# A nanobody against the iron transport protein FeoA

The target is Fe2+ transport system protein FeoA from Azospirillaceae.

Target sequence: MKLSTLRRGQQARIHQINASDSLTRKLLEMGLEEGMDVTLLHEGPIARDPIAIRIAGDRVIALRRRDADAIHLSPLS

Starting nanobody, numbered sequentially along the chain: EVQLVESGGGLVQPGGSLRLSCAASGYTSSIYMRGWYRQAPGKGREFVAAIFIEGVTAYADSVKGRFTISRDNSKNTVYLQMNSLRAEDTAVYYCAANLEGNLGDMYWGQGTQVTVSS

Structure prediction before any mutation:
Amino acid sequence: MKLSTLRRGQQARIHQINASDSLTRKLLEMGLEEGMDVTLLHEGPIARDPIAIRIAGDRVIALRRRDADAIHLSPLS
Amino acid sequence: EVQLVESGGGLVQPGGSLRLSCAASGYTSSIYMRGWYRQAPGKGREFVAAIFIEGVTAYADSVKGRFTISRDNSKNTVYLQMNSLRAEDTAVYYCAANLEGNLGDMYWGQGTQVTVSS
């Protein structure tokens, strides 16, 4: 499943980031890496955009939904 | 350009309360999220609480029921009311924000020390 389809409060693990080199670098700079657990924390009031996620290490970052489309998730355990 | 100024830290006994404030200025687009992080000695910075653009709040499990984030839009200020403080709440508390126009950049305040000790 894609990060853009995650529902509020749902948790999953980042399996693969399938993005351009520039978007991949941007996501790494924000601290987002494959293998991390993520929880969807919030969706913006207009078009469910942007999204906020909580990532391992107790950080919260925000993304546009179009960037989240590049992030593929697997179920925990 | 974006400035976040924290205040309200100090020394308090276990079971006590403090209220932190964070005033924001200099932003060029809507603030999507404002929140609080903390960093204890020898530990990484951890999420505490956030308030989102429409007023929805989120909390770390360790502070739920004890801490409350709120805001006063007329003053461009967010607050963290901290009740039932414990020794493990001792940390530097940082205000943080990101803007809808630049979600990739998190802006940080200077930090305010909170010490819970008898």

All structures and binding effects described here come from computation, and none has been measured.

## CDR3 and its neighbours

The first mutant changes the nanobody's Arg34 to Met, Asn98 to Asp and Glu100 to Leu, and is predicted to be very harmful. The model cannot place it reliably on the target. Of the original residues, only Glu100 makes a firm contact, a backbone hydrogen bond to target Arg64, so the contacts offer little explanation.

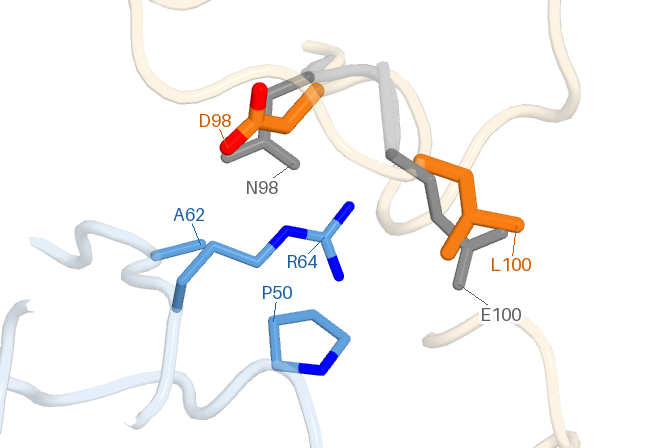
Glu100 to Leu and Asn98 to Asp, overlaid on the earlier pose near target Pro50, Ala62 and Arg64, with old side chains gray, new ones orange and target residues blue. Dashes in these pictures mark polar contacts in a single prediction; the text goes by what most predictions agree on, which may be fewer bonds.

With Glu54 to Asn, Glu100 to Tyr and Met106 to Tyr, predicted affinity is much lower. The nanobody docks differently: Tyr106 takes over the hydrogen bond to target His42 from position 54 and lies along target Gly44 and Pro45. Tyr100 finds no stable partner, so the new contacts come at the cost of old ones.

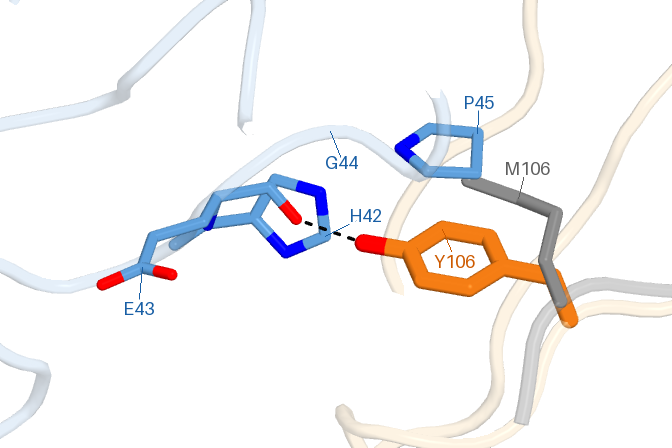
Met106 to Tyr beside target His42, Glu43, Gly44 and Pro45, with the old binder overlaid on the new pose.

Ile53 to Ser, Glu100 to Lys and Gly104 to Glu together are predicted to weaken binding. Lys100 keeps the backbone bond to target Arg64, and Glu104 gains a salt bridge to target Lys26. However, both the smaller Ser53 and the unchanged Glu54 lose their packing against target Pro45, which may outweigh that gain.

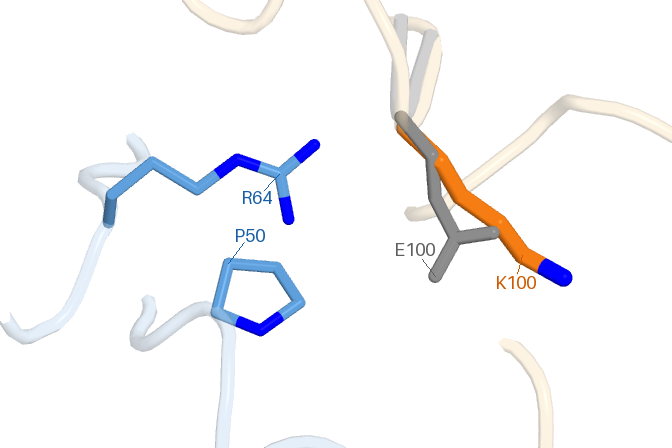
Glu100 to Lys, with target Pro50 and Arg64.

Next come Phe52 to Leu, Tyr59 to Gln and Leu103 to Ile, and the modelled interface deteriorates sharply. No dependable pose emerges. In the starting design, Phe52 covers target His42 and Ala52, while Leu103 nestles among target Pro50, Ala62, Leu63 and Arg64. Reshaping both hydrophobic contacts at once may be too much.

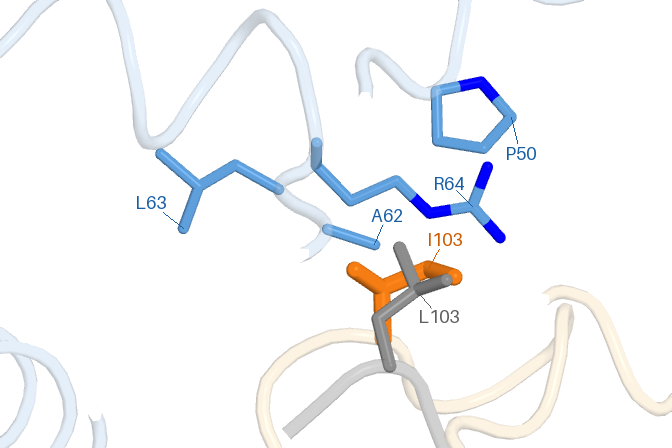
Leu103 to Ile, with target Pro50, Ala62, Leu63 and Arg64.

## Around target His42 and Pro50

The single substitution Glu54 to Asp, in CDR2, is predicted to be beneficial. Asp54 still touches and hydrogen-bonds to target His42, though it gives up the contact with target Pro45. The shorter side chain plausibly holds its carboxylate against the histidine with less flexibility to lose. This mutant becomes the working design.

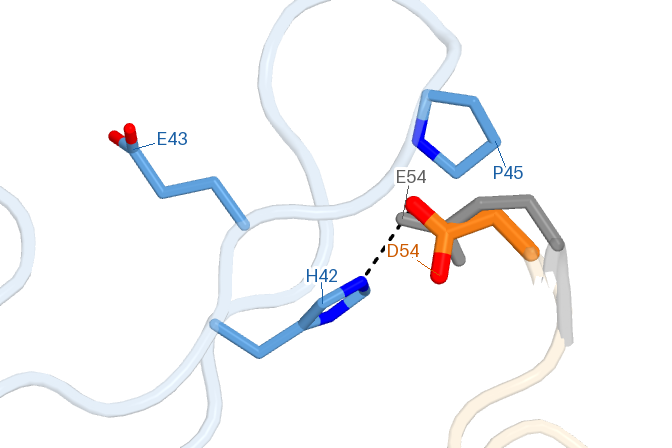
Glu54 to Asp, with target His42, Glu43 and Pro45.

Leu103 to Val, also alone, is predicted to be neutral. Valine reaches the same target residues, Pro50, Ala62, Leu63 and Arg64, suggesting that this site does not need leucine's length. The working design keeps Leu103.

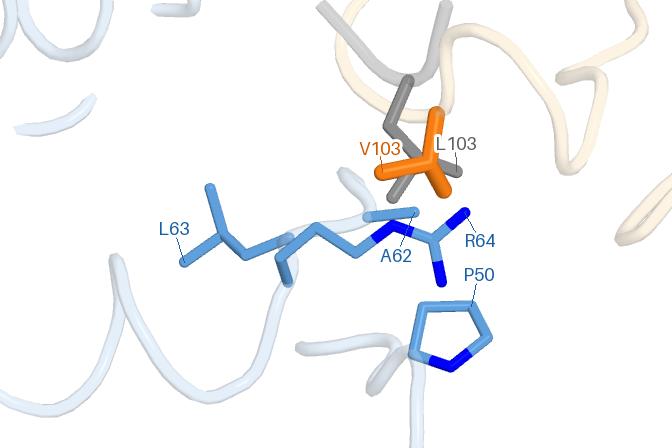
Leu103 to Val, with target Pro50, Ala62, Leu63 and Arg64.

Combining Thr57 to Arg, Tyr59 to Pro and Glu100 to Thr is predicted to be strongly deleterious. The model settles on no clear binding mode. In the working design, Tyr59 makes a backbone hydrogen bond to target Arg54. Proline lacks an amide hydrogen and could distort this strand, while Arg57 could be repelled by nearby target Arg8.

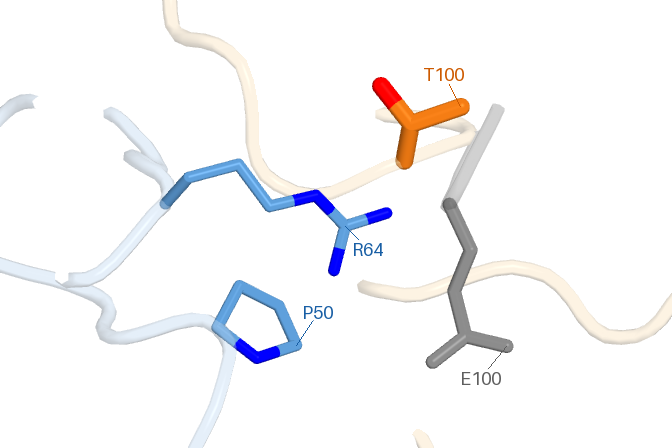
Glu100 to Thr, overlaid on the earlier pose near target Pro50 and Arg64.

For Ile53 to Phe, Leu103 to Lys and Gly104 to Asp, predicted affinity falls steeply. Lys103 abandons the largely nonpolar site that leucine filled and only grazes target Arg64. Asp104 pairs with target Lys26 but also approaches the like-charged target Asp67. Although Phe53 spreads over target His42, Gly44 and Pro45, the pose shifts, breaking the backbone bonds from Phe47 to target Asp58 and from Glu100 to target Arg64.

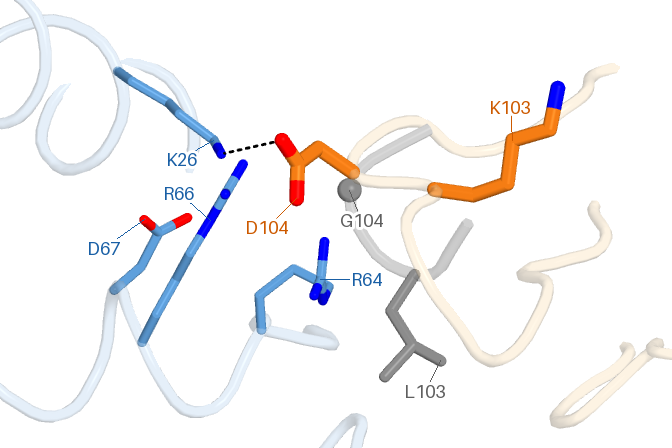
Leu103 to Lys and Gly104 to Asp near target Lys26, Arg64, Arg66 and Asp67, with the old binder overlaid on the new pose.

A mutant carrying Tyr32 to Val, Val56 to Gln and Gly101 to Glu is predicted to weaken binding greatly. Its placement is uncertain. Tyr32, in CDR1, normally hydrogen-bonds to target His42 while lying against target Pro50, Ala52 and Ala62. Valine has neither the hydroxyl nor the reach, making it the likeliest cause.

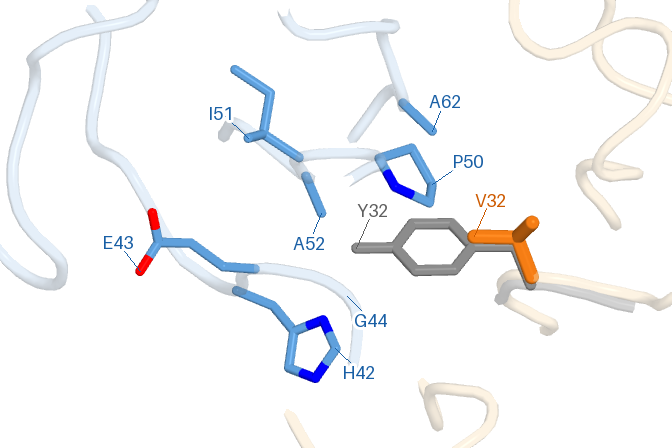
Tyr32 to Val, with target His42, Pro50, Ala52, Ala62 and their neighbours.

## The target helix and the surface around Ala62

With Val56 to Asn, Asn98 to Ile and Gly104 to Phe, the modelled interface improves. Gly104 only skimmed the target helix, whereas Phe104 rests against its Leu23, Lys26 and Met30. Ile98 turns a glancing contact with target Ala62 into real packing, and Asn56 stays against target His42. The added hydrophobic burial probably explains the gain, though the substitutions' shares cannot be separated. All three enter the working design.

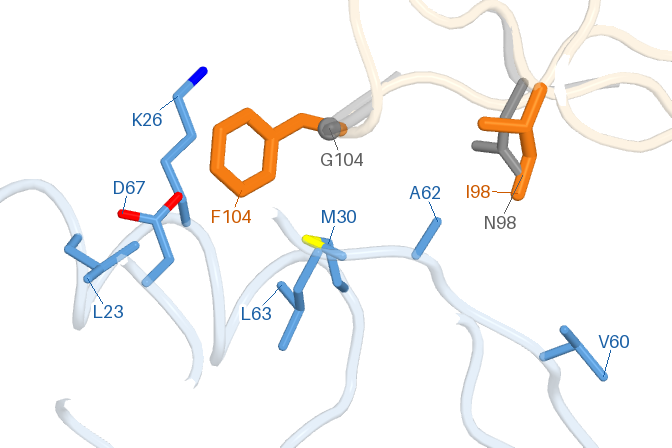
Gly104 to Phe and Asn98 to Ile, with target Leu23, Lys26, Met30, Ala62 and their neighbours.

Asn56 to Gln, Glu100 to Leu and Leu103 to Val together are predicted to be helpful. The longer Gln56 reaches target Arg8 and hydrogen-bonds to it. Leu100 retains the backbone bond to target Arg64 and adds a nonpolar contact with target Pro50. Val103 keeps leucine's partners, and Phe104 now meets target Leu63. Gln56 and Leu100 each appeared earlier in a mutant that fared badly, a reminder that a group's result cannot be assigned to every member. This mutant becomes the working design.

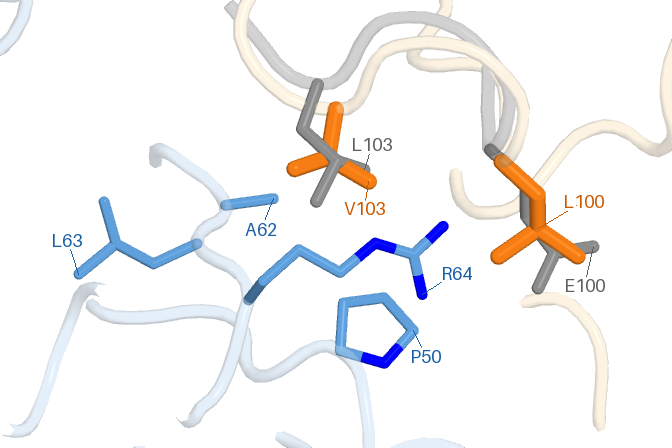
Leu103 to Val and Glu100 to Leu, with target Pro50, Ala62, Leu63 and Arg64.

Changing Leu100 to Arg, Val103 to Leu and Phe104 to Gly is predicted to be very harmful. Leu103 makes the same contacts as valine, so suspicion falls on the other two. Gly104 leaves the target helix almost uncovered, and Arg100 loses both target Pro50 and the backbone bond to target Arg64.

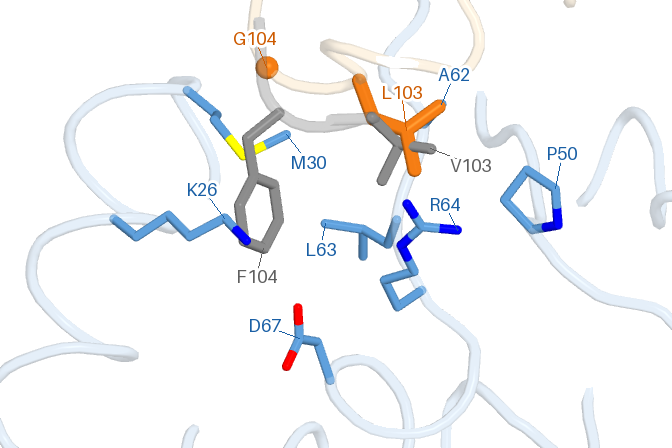
Val103 to Leu and Phe104 to Gly, with target Lys26, Met30, Pro50, Leu63 and their neighbours.

## CDR1, CDR2 and the target's strands

Predicted affinity is far lower with Tyr32 to Arg, Asp54 to Leu and Leu100 to Ser. No convincing complex is found. The mutant removes the side chains that hydrogen-bond to target His42, and replaces the ring and the leucine lying against target Pro50 with polar groups.

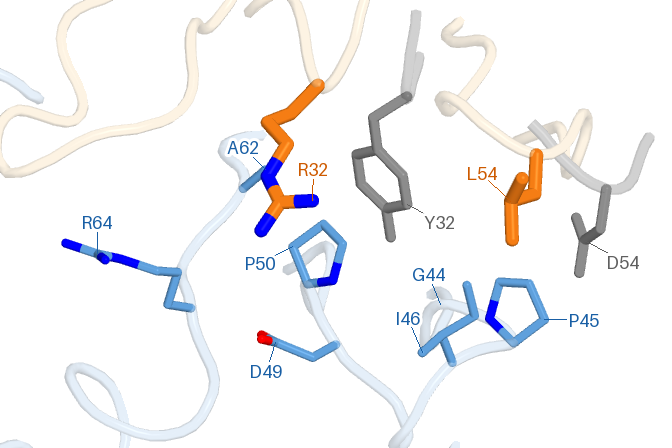
Tyr32 to Arg and Asp54 to Leu, with target Gly44, Pro45, Pro50, Ala62 and their neighbours.

Phe52 to Ile, Asp54 to Tyr and Leu100 to Tyr are together predicted to be highly deleterious. Here too the pose is unresolved. Target His42 would lose both the aromatic ring and the compact carboxylate beside it, and the bulky tyrosines may not fit.

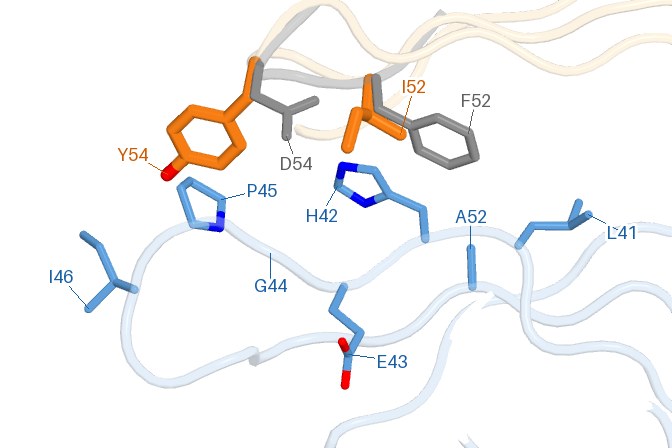
Asp54 to Tyr and Phe52 to Ile, overlaid on the earlier pose near target Leu41, His42, Pro45 and Ala52.

Asp54 to Glu, Ile98 to Asn and Phe104 to Gly restore the starting residues at these positions, and the modelled interface deteriorates markedly. Glu54 touches target Pro45 but no longer bonds to target His42, and Gln56 loses its bond to target Arg8. Asn98 and Gly104 retain only faint contacts with target Ala62 and Met30, consistent with the value of hydrophobic bulk there.

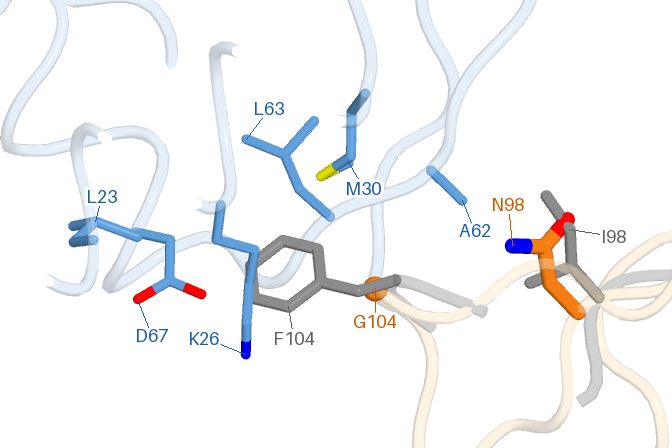
Phe104 to Gly and Ile98 to Asn, with target Lys26, Met30, Ala62, Leu63 and their neighbours.

The combination of Phe52 to Trp, Asp54 to Gly and Ile98 to Val is predicted to weaken binding severely. The nanobody adopts another pose, with Trp52 over target Gly44 and Pro45 instead of His42 and Ala52. Gly54 makes no lasting contact, and Val98 scarcely reaches target Ala62.

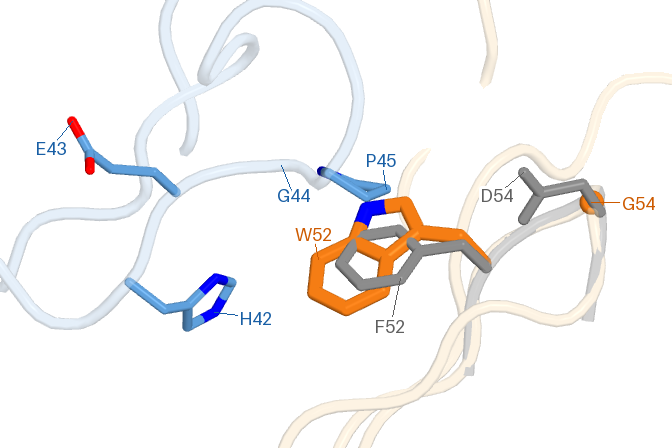
Phe52 to Trp and Asp54 to Gly near target His42, Glu43, Gly44 and Pro45, with the old binder overlaid on the new pose.

With Gln56 to Arg, Ile98 to Val and Leu100 to Thr, predicted affinity is much lower. Arg56 leaves target Arg8 and His42 for Pro45, perhaps through charge repulsion. Val98 still sits against target Ala62, but Thr100 loses its hold on target Pro50 and Arg64.

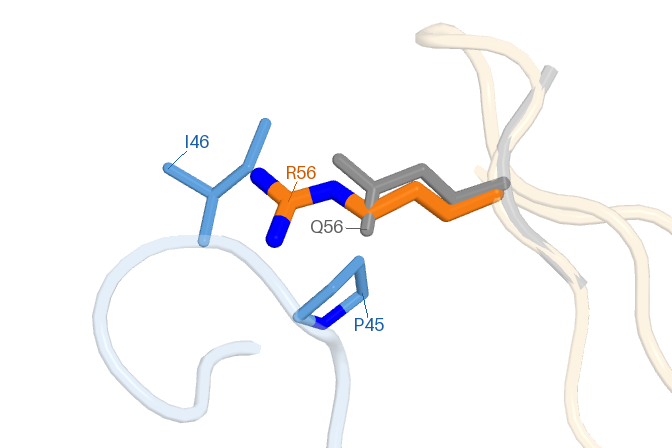
Gln56 to Arg near target Pro45 and Ile46, with the old binder overlaid on the new pose.

Tyr32 to Val, Leu100 to Trp and Val103 to Ile are jointly predicted to be very harmful. The model gives no trustworthy pose. In the working design all three residues meet target Pro50, so this whole cluster is reshaped, and tyrosine's bond to target His42 is removed as well.

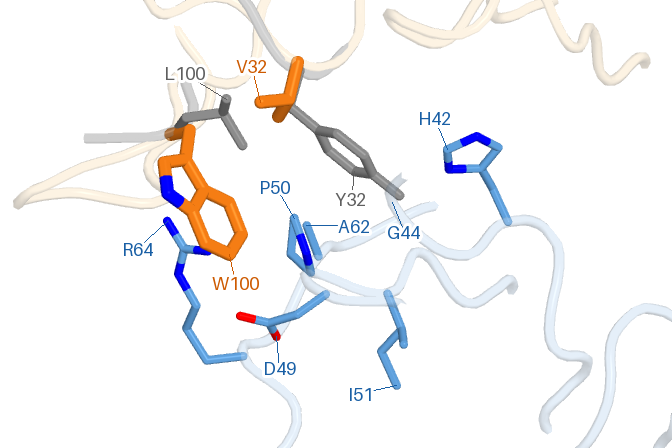
Tyr32 to Val and Leu100 to Trp, overlaid on the earlier pose near target His42, Pro50, Ala62 and Arg64.

## The whole interface

The best design carries Glu54 to Asp, Val56 to Gln, Asn98 to Ile, Glu100 to Leu, Leu103 to Val and Gly104 to Phe. Its interface is modelled with confidence, and its predicted affinity is far higher than that of the starting nanobody.

Its sequence is: EVQLVESGGGLVQPGGSLRLSCAASGYTSSIYMRGWYRQAPGKGREFVAAIFIDGQTAYADSVKGRFTISRDNSKNTVYLQMNSLRAEDTAVYYCAAILLGNVFDMYWGQGTQVTVSS

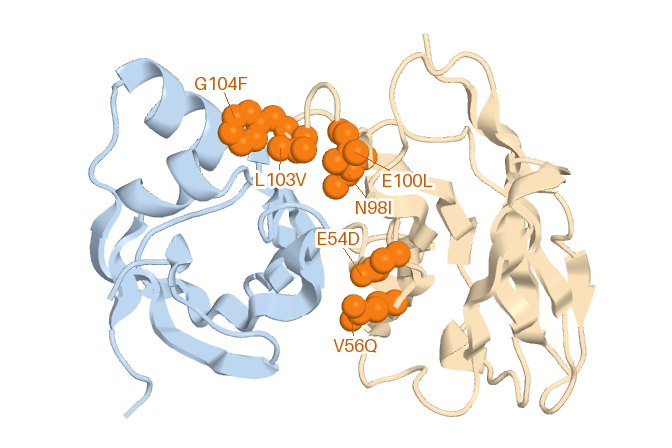
The final complex, with the target pale blue, the binder pale orange and side chains that differ from the start as orange spheres.

The predictions favor a binder that surrounds target His42 with aromatic rings and short polar contacts: Tyr32, Phe52 and Asp54, with Gln56 reaching across to target Arg8. Only Asp54 shows a predicted benefit in isolation. Nearby, Ile53 covers target Pro45, while framework Tyr37 and Phe47 hydrogen-bond to the target backbone at Val60 and Asp58.

In CDR3 they favor hydrophobic side chains: Ile98 on target Ala62, Leu100 on target Pro50 with its backbone bonded to target Arg64, valine or leucine at 103, and Phe104 against the target helix at Lys26 and Met30.

They argue against replacing Tyr32 or Phe52, placing arginine near target Arg8, putting a charge at 103, or leaving 104 as glycine. Acidic residues at 104 reach target Lys26, but both mutants carrying them have lower predicted affinity. These cautions all come from combined substitutions, so each remains an inference.